# Designing a minibinder for a tRNA-splicing endonuclease

The target is the tRNA-splicing endonuclease (endA) of Methanosarcina mazei, an enzyme that cuts introns out of precursor tRNAs. The site considered here consists mostly of helices and loops.

Target sequence: MNLLKTQLKGDRVLAGKEAVAELYKTGYFGRPKDDGLELSLVEAAYLQSRGKLDIELEGKLLGFRAFFEQASLRQQNFELKYIVYKDLKERGYYVQPSAADFRVYPRGSHPGKSAAKIFVHVLSERQPLSVKLLQESVASAENVHKQFILAVVDEESDLTFYEIKSASPKGEMPEPFPAVKADATFLEDRVIAWDAEASGALYSRGFYGKMLDPERLQLSLVESLYLFSRGVIVVRDRKGKIFSFDEFVEKASEIEGSFLRKYSAYKALRDSGHVVKTGFKFGTHFRVYRKVESIEKIPHSEYLVNVIPEDYEFRLPVMSGAVRLANSVRKRMLFAVEKGEEVEYLDIGRVKM

Starting binder, 81 residues: SPEVQEEIQKLLKEIQDLAKRAQEMGDPRAARLVQFLARVIKELLEKLLYTGDELLLELAKRYIKRLEQRVKQLEQQAEEG

Predicted complex (target, then binder):
Amino acid sequence: MNLLKTQLKGDRVLAGKEAVAELYKTGYFGRPKDDGLELSLVEAAYLQSRGKLDIELEGKLLGFRAFFEQASLRQQNFELKYIVYKDLKERGYYVQPSAADFRVYPRGSHPGKSAAKIFVHVLSERQPLSVKLLQESVASAENVHKQFILAVVDEESDLTFYEIKSASPKGEMPEPFPAVKADATFLEDRVIAWDAEASGALYSRGFYGKMLDPERLQLSLVESLYLFSRGVIVVRDRKGKIFSFDEFVEKASEIEGSFLRKYSAYKALRDSGHVVKTGFKFGTHFRVYRKVESIEKIPHSEYLVNVIPEDYEFRLPVMSGAVRLANSVRKRMLFAVEKGEEVEYLDIGRVKM
Amino acid sequence: SPEVQEEIQKLLKEIQDLAKRAQEMGDPRAARLVQFLARVIKELLEKLLYTGDELLLELAKRYIKRLEQRVKQLEQQAEEG
């Protein structure tokens, strides 16, 4: 019995009508067309490697090496896509190649049973990942109720899978403090609130800053601007002159890189009912608590947060490191994307396929 | 009070005008700073609309005046360059 004869044409492999019964109806490979079956290059390479078909180009039979080299010239990132396709097939998934990489069916399902529920995008660890394009891809998947997964191929062709979701974190902390105009001074790289009653309340009820001593509160710059902008504190320089907003921001920006971007996320998180503290010991901008009831019994924070501009490009090893660290301390990793007036969040986590 | 609400609406209009002038400067960093500060003041004024807290109203007036001075300064710097 001869193997199925197929023709390499452009970026597709074309098979006759007999392939519909042998490949599509048994394994859901390819797309049925008027006179046969159209295979993607990764499907054709996979099926050829398993001895299911022969591939010809202009009347010449191509071996696996020759076909693989042809496919590499005809499709960008063919090698990476083949590695991921083969891995998912070997794990038992039904996989439908598309222009936007792969549509994947959950375990125990296939095209004849349900819709694909998973979108997989393929990248090398060396390729940059645009946050803007990532947000668009995640939004598109979520609009049709699909899970978005990024498959990252490292230099040894090992795979790591990340689930990426939009997030809207919401805390349970009550409304912020009234505008009491507690006196504070900007000293070097932080702010000291001097009033004992206000400092105690801000610390024990609002979970701002850290008590310098029993009567005085030390505030970070983002905490200070938040409280200052709400009239809770008044911030003076060393000579007693009250800072304006622009003077405070200019001085803070000289001290702290990307201060306004970091503050936008701080404000958004506090406004949505969270307690927000520095994430420095985790290598992140913030660690975030959904609720804190008592200073004596502080729960584990739920999120680590890094703030990025909307034109940010992830370096995948750096992203991987942040996600892994968050997971090792049982936290979710959020990337807060500053987008005009608003902050949008991406929840990035490692998953097993 | 009706008088406080009317004053808050007037101040919101001033903030909108300052934000527009910031967009027209041609220095993206300066414009971003002014728009950020205008947004902070606008949110303060909008909160005051529902509470009527006169202490915050006086604070907002001071910040608007200083922001206007800053916008004028930045506009003068752009014209001298």

The structures and binding effects below are a model's plausible estimates, and none has been measured. Each variant is compared with its parent sequence, the best design so far. We begin with a binder that the model cannot place confidently on the target.

## F36Y+R66L+R70K

Problem: Binder Phe36 in helix 2 and Arg66 and Arg70 in helix 3 have no reliable contacts yet. Would F36Y+R66L+R70K be considered an affinity-maturing change?

Solution: No, predicted affinity stays just as poor. The binder still has no dependable position, and we keep the starting sequence.

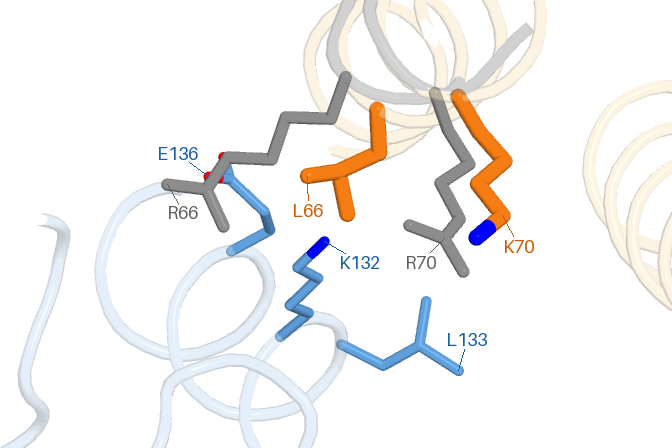
R66L and R70K appear near target Lys132, Leu133 and Glu136, with the old binder laid onto the new pose, old side chains gray, new ones orange and target residues blue. In every panel, a dashed line is a polar contact in that particular model; only those that persist from model to model count as bonds in the text.

## L33K+R39Y+Y63F+R70E

Problem: Binder Leu33 and Arg39 lie in helix 2, and Tyr63 and Arg70 in helix 3, all without established partners. Would this variant be a stronger or a weaker candidate for binding?

Solution: Neither; it seems equivalent in the model. Placement remains uncertain, and the replacements are dropped.

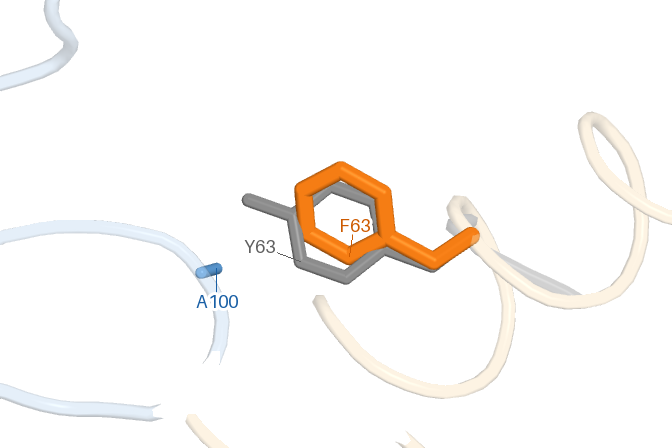
Y63F is shown near target Ala100, with the old binder overlaid on the new pose.

## R62Q+Y63F+L67Y

Problem: Binder Arg62, Tyr63 and Leu67, all in helix 3, likewise lack defined contacts. Would you expect these replacements to help the binder engage?

Solution: No, predicted engagement seems unaffected. No convincing complex forms, so the parent sequence stands.

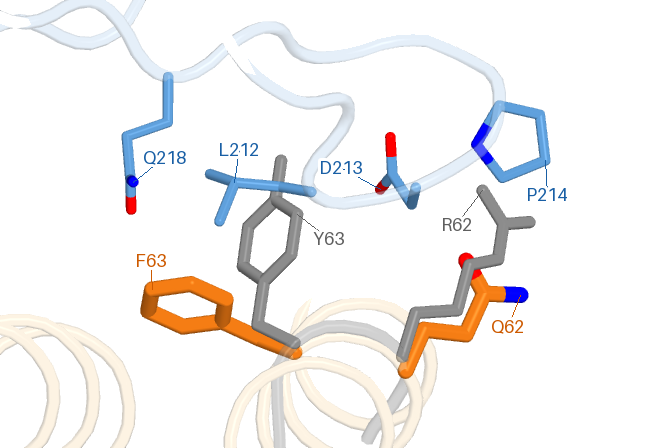
Y63F and R62Q are shown near target Leu212, Asp213, Pro214 and Gln218, with the old binder overlaid on the new pose.

## K42R+E46W+R62Q+Y63F

Problem: Binder Lys42 and Glu46 in helix 2 have no settled partners, nor do Arg62 and Tyr63. Would these four replacements mature affinity?

Solution: Yes, the predicted gain is large, and this becomes the parent sequence. Binder Phe63 nestles against target Phe228, Phe243, Ser244 and Phe245, while binder Arg42 forms a salt bridge with target Glu341. Binder Trp46 and Gln62 make no lasting contact.

Shedding tyrosine's hydroxyl plausibly suits this largely aromatic patch. Yet Y63F also appears in two unimproved variants, once with R62Q, so credit belongs to the combination.

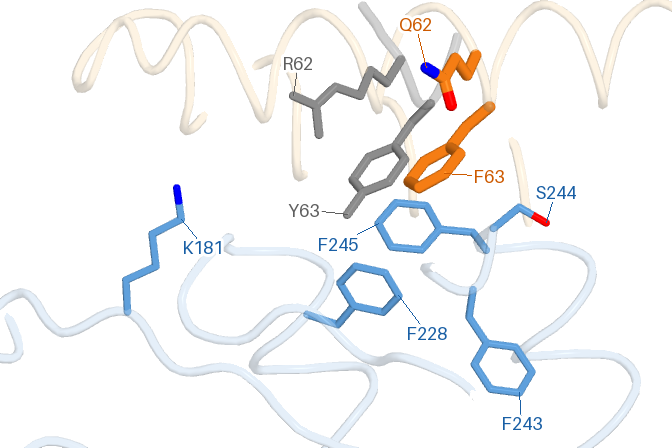
Y63F and R62Q are shown with target Lys181, Phe228, Phe243, Ser244 and Phe245.

## L59F+F63V

Problem: In binder helix 3, Leu59 rests on target Ile242, and Phe63 on the aromatic patch. Would L59F+F63V make a stronger or a weaker candidate?

Solution: Far weaker, the model suggests, and we discard it. The binder loses its defined placement. Valine may be too small to cover the patch, or phenylalanine may crowd position 59; this pair cannot tell us which.

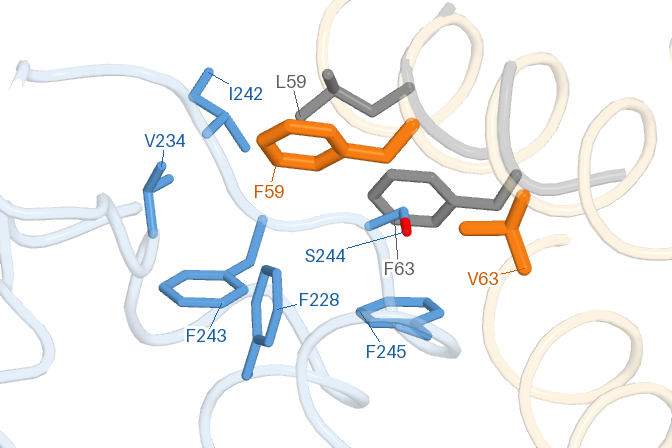
F63V and L59F are shown with target Phe228, Val234, Ile242, Phe243 and Phe245.

## V4I+L55F

Problem: Binder Val4 in helix 1 has no steady partner, and Leu55 in helix 3 grazes target Lys181. Should V4I+L55F help engagement?

Solution: No, modelled engagement is about the same, and the parent sequence stays. Binder Phe55 lies against target Lys181 and Ile242, while binder Ile4 remains uninvolved. Extra contact does not necessarily bring a benefit.

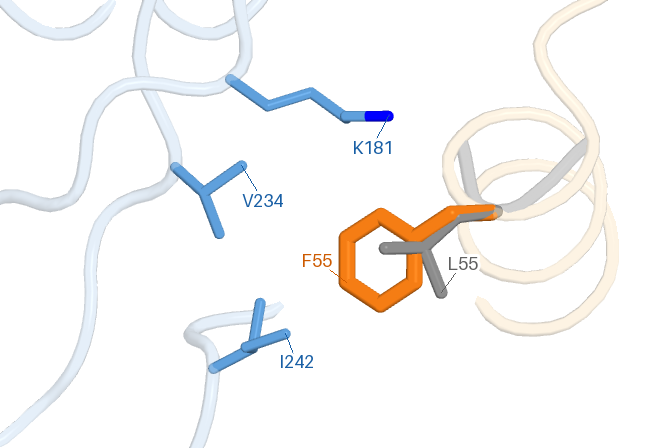
L55F is shown with target Lys181, Val234 and Ile242.

## L44F+K47R

Problem: In binder helix 2, Leu44 touches target Ser229 and Phe245, with a backbone-to-backbone hydrogen bond to the serine. Binder Lys47 just brushes target Arg230. Would L44F+K47R count as affinity-maturing?

Solution: Yes, predicted affinity improves, and both replacements carry forward. Binder Phe44 keeps the same partners and hydrogen bond, perhaps fitting the target's aromatic ring better. Binder Arg47 leans on target Arg230 despite their shared positive charge, and binder Glu43 gains packing against target Lys267. A few helix 3 contacts disappear. Neither replacement is tested alone.

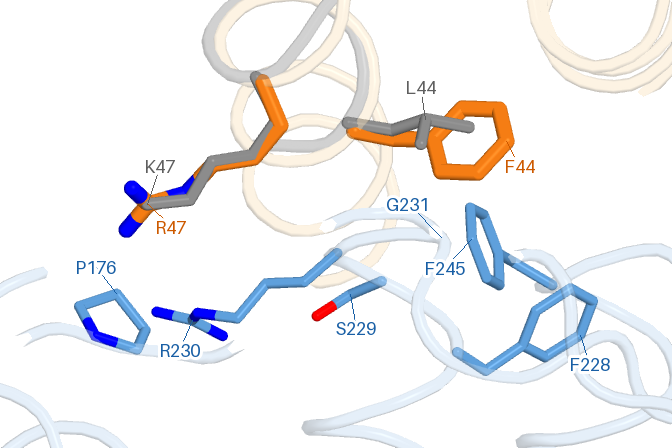
L44F and K47R are shown with target Pro176, Ser229, Arg230 and Phe245.

## R39M

Problem: Binder Arg39 in helix 2 lies against target Glu341. Would R39M be a stronger or a weaker candidate?

Solution: Neither; it is predicted to be about equivalent and is not retained. Methionine keeps that contact and adds target Tyr263 and Lys267. Its nonpolar packing may merely compensate for removing a positive charge near a glutamate.

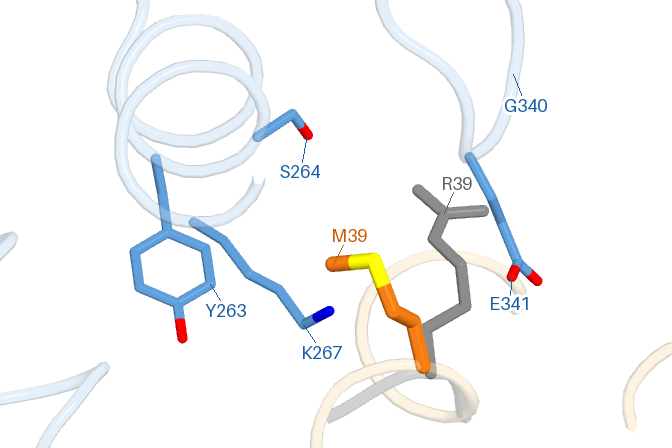
R39M is shown with target Tyr263, Lys267 and Glu341.

## R32Y+L55T

Problem: Binder Arg32 in helix 2 touches target Leu260 and forms a salt bridge with Glu338, close to the target's positive Arg261. Binder Leu55 skims target Lys181. Would you expect R32Y+L55T to help?

Solution: No, it is expected to hinder engagement, so we keep the parent sequence. Binder Tyr32 still touches target Leu260 and hydrogen-bonds to target Glu338 and the Arg261 backbone. Binder Thr55 hydrogen-bonds to target Lys181. These bonds may not repay the lost salt bridge, or threonine may suit the helix less well than leucine.

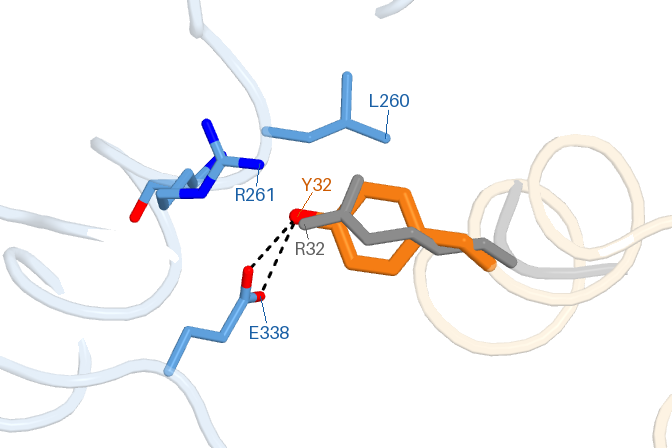
R32Y is shown with target Leu260, Arg261 and Glu338.

## V4I+V40I+R42K

Problem: Binder Val4 has no regular partner. In helix 2, Val40 touches target Phe245, and Arg42 pairs with target Glu341. Is this set affinity-maturing?

Solution: No, it erodes predicted affinity and is dropped. Binder Ile40 adds contact with target Leu225, but binder Lys42 loses the salt bridge and Ile4 finds no partner. Binder Glu43 also loses its bridge to target Lys267, and binder Ile41 its contact with target Phe245. The losses may add up, though the contacts identify no single cause.

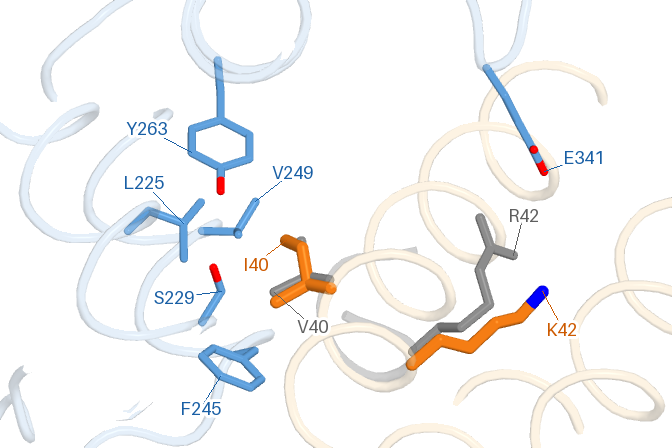
V40I and R42K are shown with target Leu225, Phe245 and Glu341.

## Q35R+R47K

Problem: In binder helix 2, Gln35 makes no persistent contact, while Arg47 rests on target Arg230. Would Q35R+R47K be stronger or weaker?

Solution: Neither, by prediction, and the parent sequence stands. Binder Arg35 finds no partner, and Lys47 still meets target Arg230, suggesting that arginine is not essential at 47. Binder Arg39 gains a salt bridge to target Glu341 as binder Glu43 loses one to target Lys267, possibly an even trade.

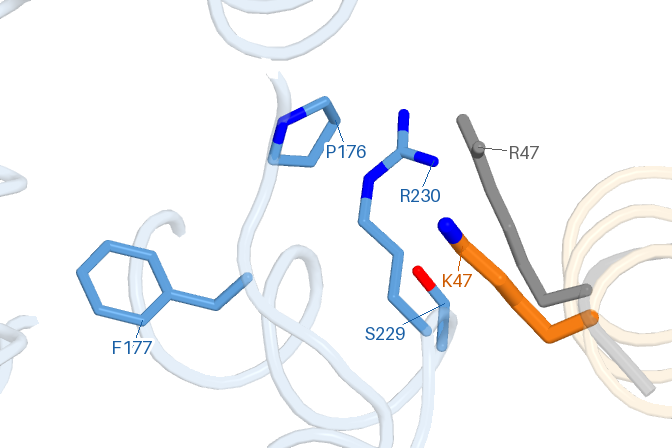
R47K is shown with target Pro176, Phe177, Ser229 and Arg230.

## V40I+W46E+L49M+Q73R

Problem: Binder Val40 touches target Phe245, whereas binder Trp46 and Leu49 in helix 2 and Gln73 in helix 3 have no stable contacts. Would these replacements help engagement?

Solution: Yes, they should help slightly according to the model, and this becomes the parent sequence. Binder Ile40 reaches target Leu225 as well as Phe245; the other three remain without steady partners. Elsewhere, binder Arg70 gains a salt bridge to target Asp246, while binder Phe44 loses its backbone hydrogen bond.

Fuller hydrophobic packing may contribute, but V40I also occurs in a weaker variant, so it cannot claim the gain alone.

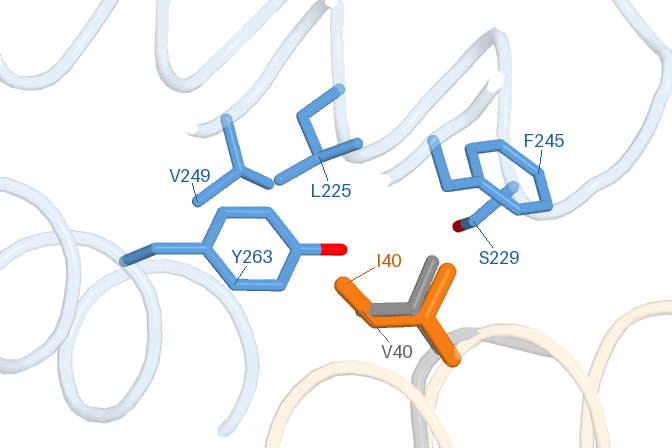
V40I is shown with target Leu225, Ser229, Phe245, Val249 and Tyr263.

## R42K+R47Q

Problem: Binder Arg42 bridges to target Glu341, and binder Arg47 sits against target Arg230. Would R42K+R47Q mature affinity?

Solution: No, computed affinity stays roughly flat, and neither replacement is kept. Binder Lys42 again loses the bridge, while Gln47 touches target Arg230 without charge repulsion, and binder Phe44 regains its backbone hydrogen bond. These effects may cancel, or the bridge may matter little.

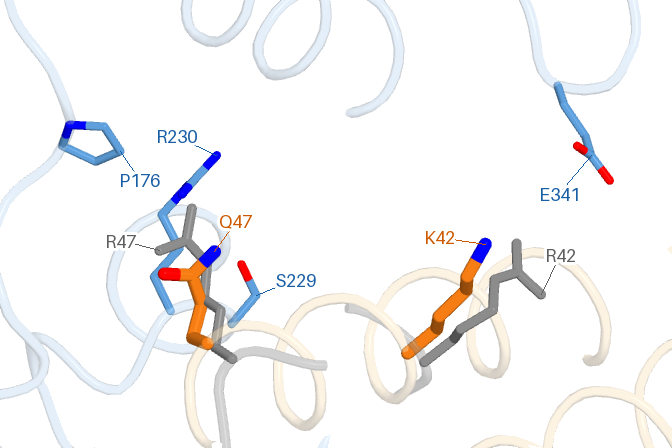
R47Q and R42K are shown with target Pro176, Ser229, Arg230 and Glu341.

## R66H

Problem: Binder Arg66 in helix 3 hydrogen-bonds to target Ser244 and forms salt bridges with target Asp246 and Glu247. Would R66H be a stronger or a weaker candidate?

Solution: Neither; it seems equivalent in the prediction, and the parent sequence stays. Histidine simply rests against target Ser244. Exposed salt bridges may be worth little here, or new contacts, including a bridge from binder Arg39 to target Glu341, may compensate.

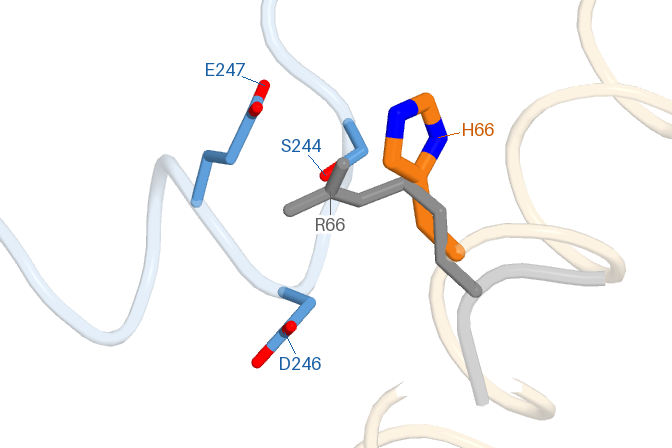
R66H is shown with target Ser244, Asp246 and Glu247.

## What the target wants

The best design is the V40I+W46E+L49M+Q73R variant, confidently placed and predicted to bind far better than the start. Altogether it carries V40I+K42R+L44F+K47R+L49M+R62Q+Y63F+Q73R, with position 46 back to glutamate.

Final binder: SPEVQEEIQKLLKEIQDLAKRAQEMGDPRAARLVQFLARIIREFLERLMYTGDELLLELAKQFIKRLEQRVKRLEQQAEEG

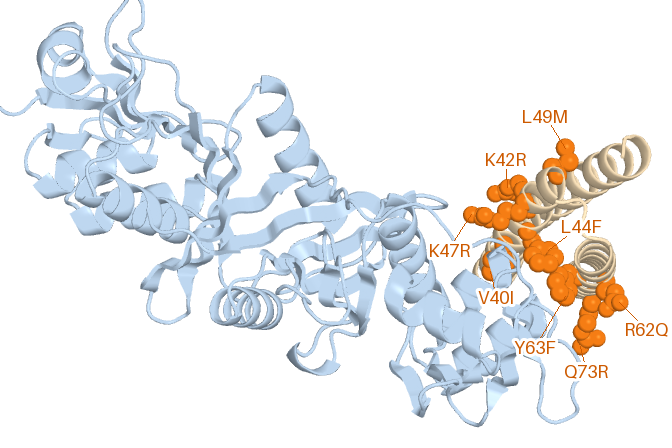
The final complex shows the target in pale blue and the binder in pale orange, with side chains that differ from the start as orange spheres.

The predictions favor a hydrophobic face centred on target Phe245, supplied by binder Leu37, Ile40, Ile41, Phe44 and Phe63. Binder Phe36 extends it toward target Leu225 and Tyr263, and binder Leu59 covers target Ile242.

Complementary charges surround this face. Binder Arg32, Arg42, Arg66 and Arg70 meet target acids, while binder Glu43 and Asp53 meet basic residues. This rim appears partly forgiving, accepting methionine at 39, histidine at 66 and, in combinations, lysine or glutamine at 47.

The predictions argue most strongly against shrinking binder Phe63 while enlarging Leu59. They also disfavor R32Y+L55T and V4I+V40I+R42K, which both give up salt bridges. On balance, they favor preserving the aromatic centre and judging changes at the rim together, since an added contact alone does not ensure better predicted binding.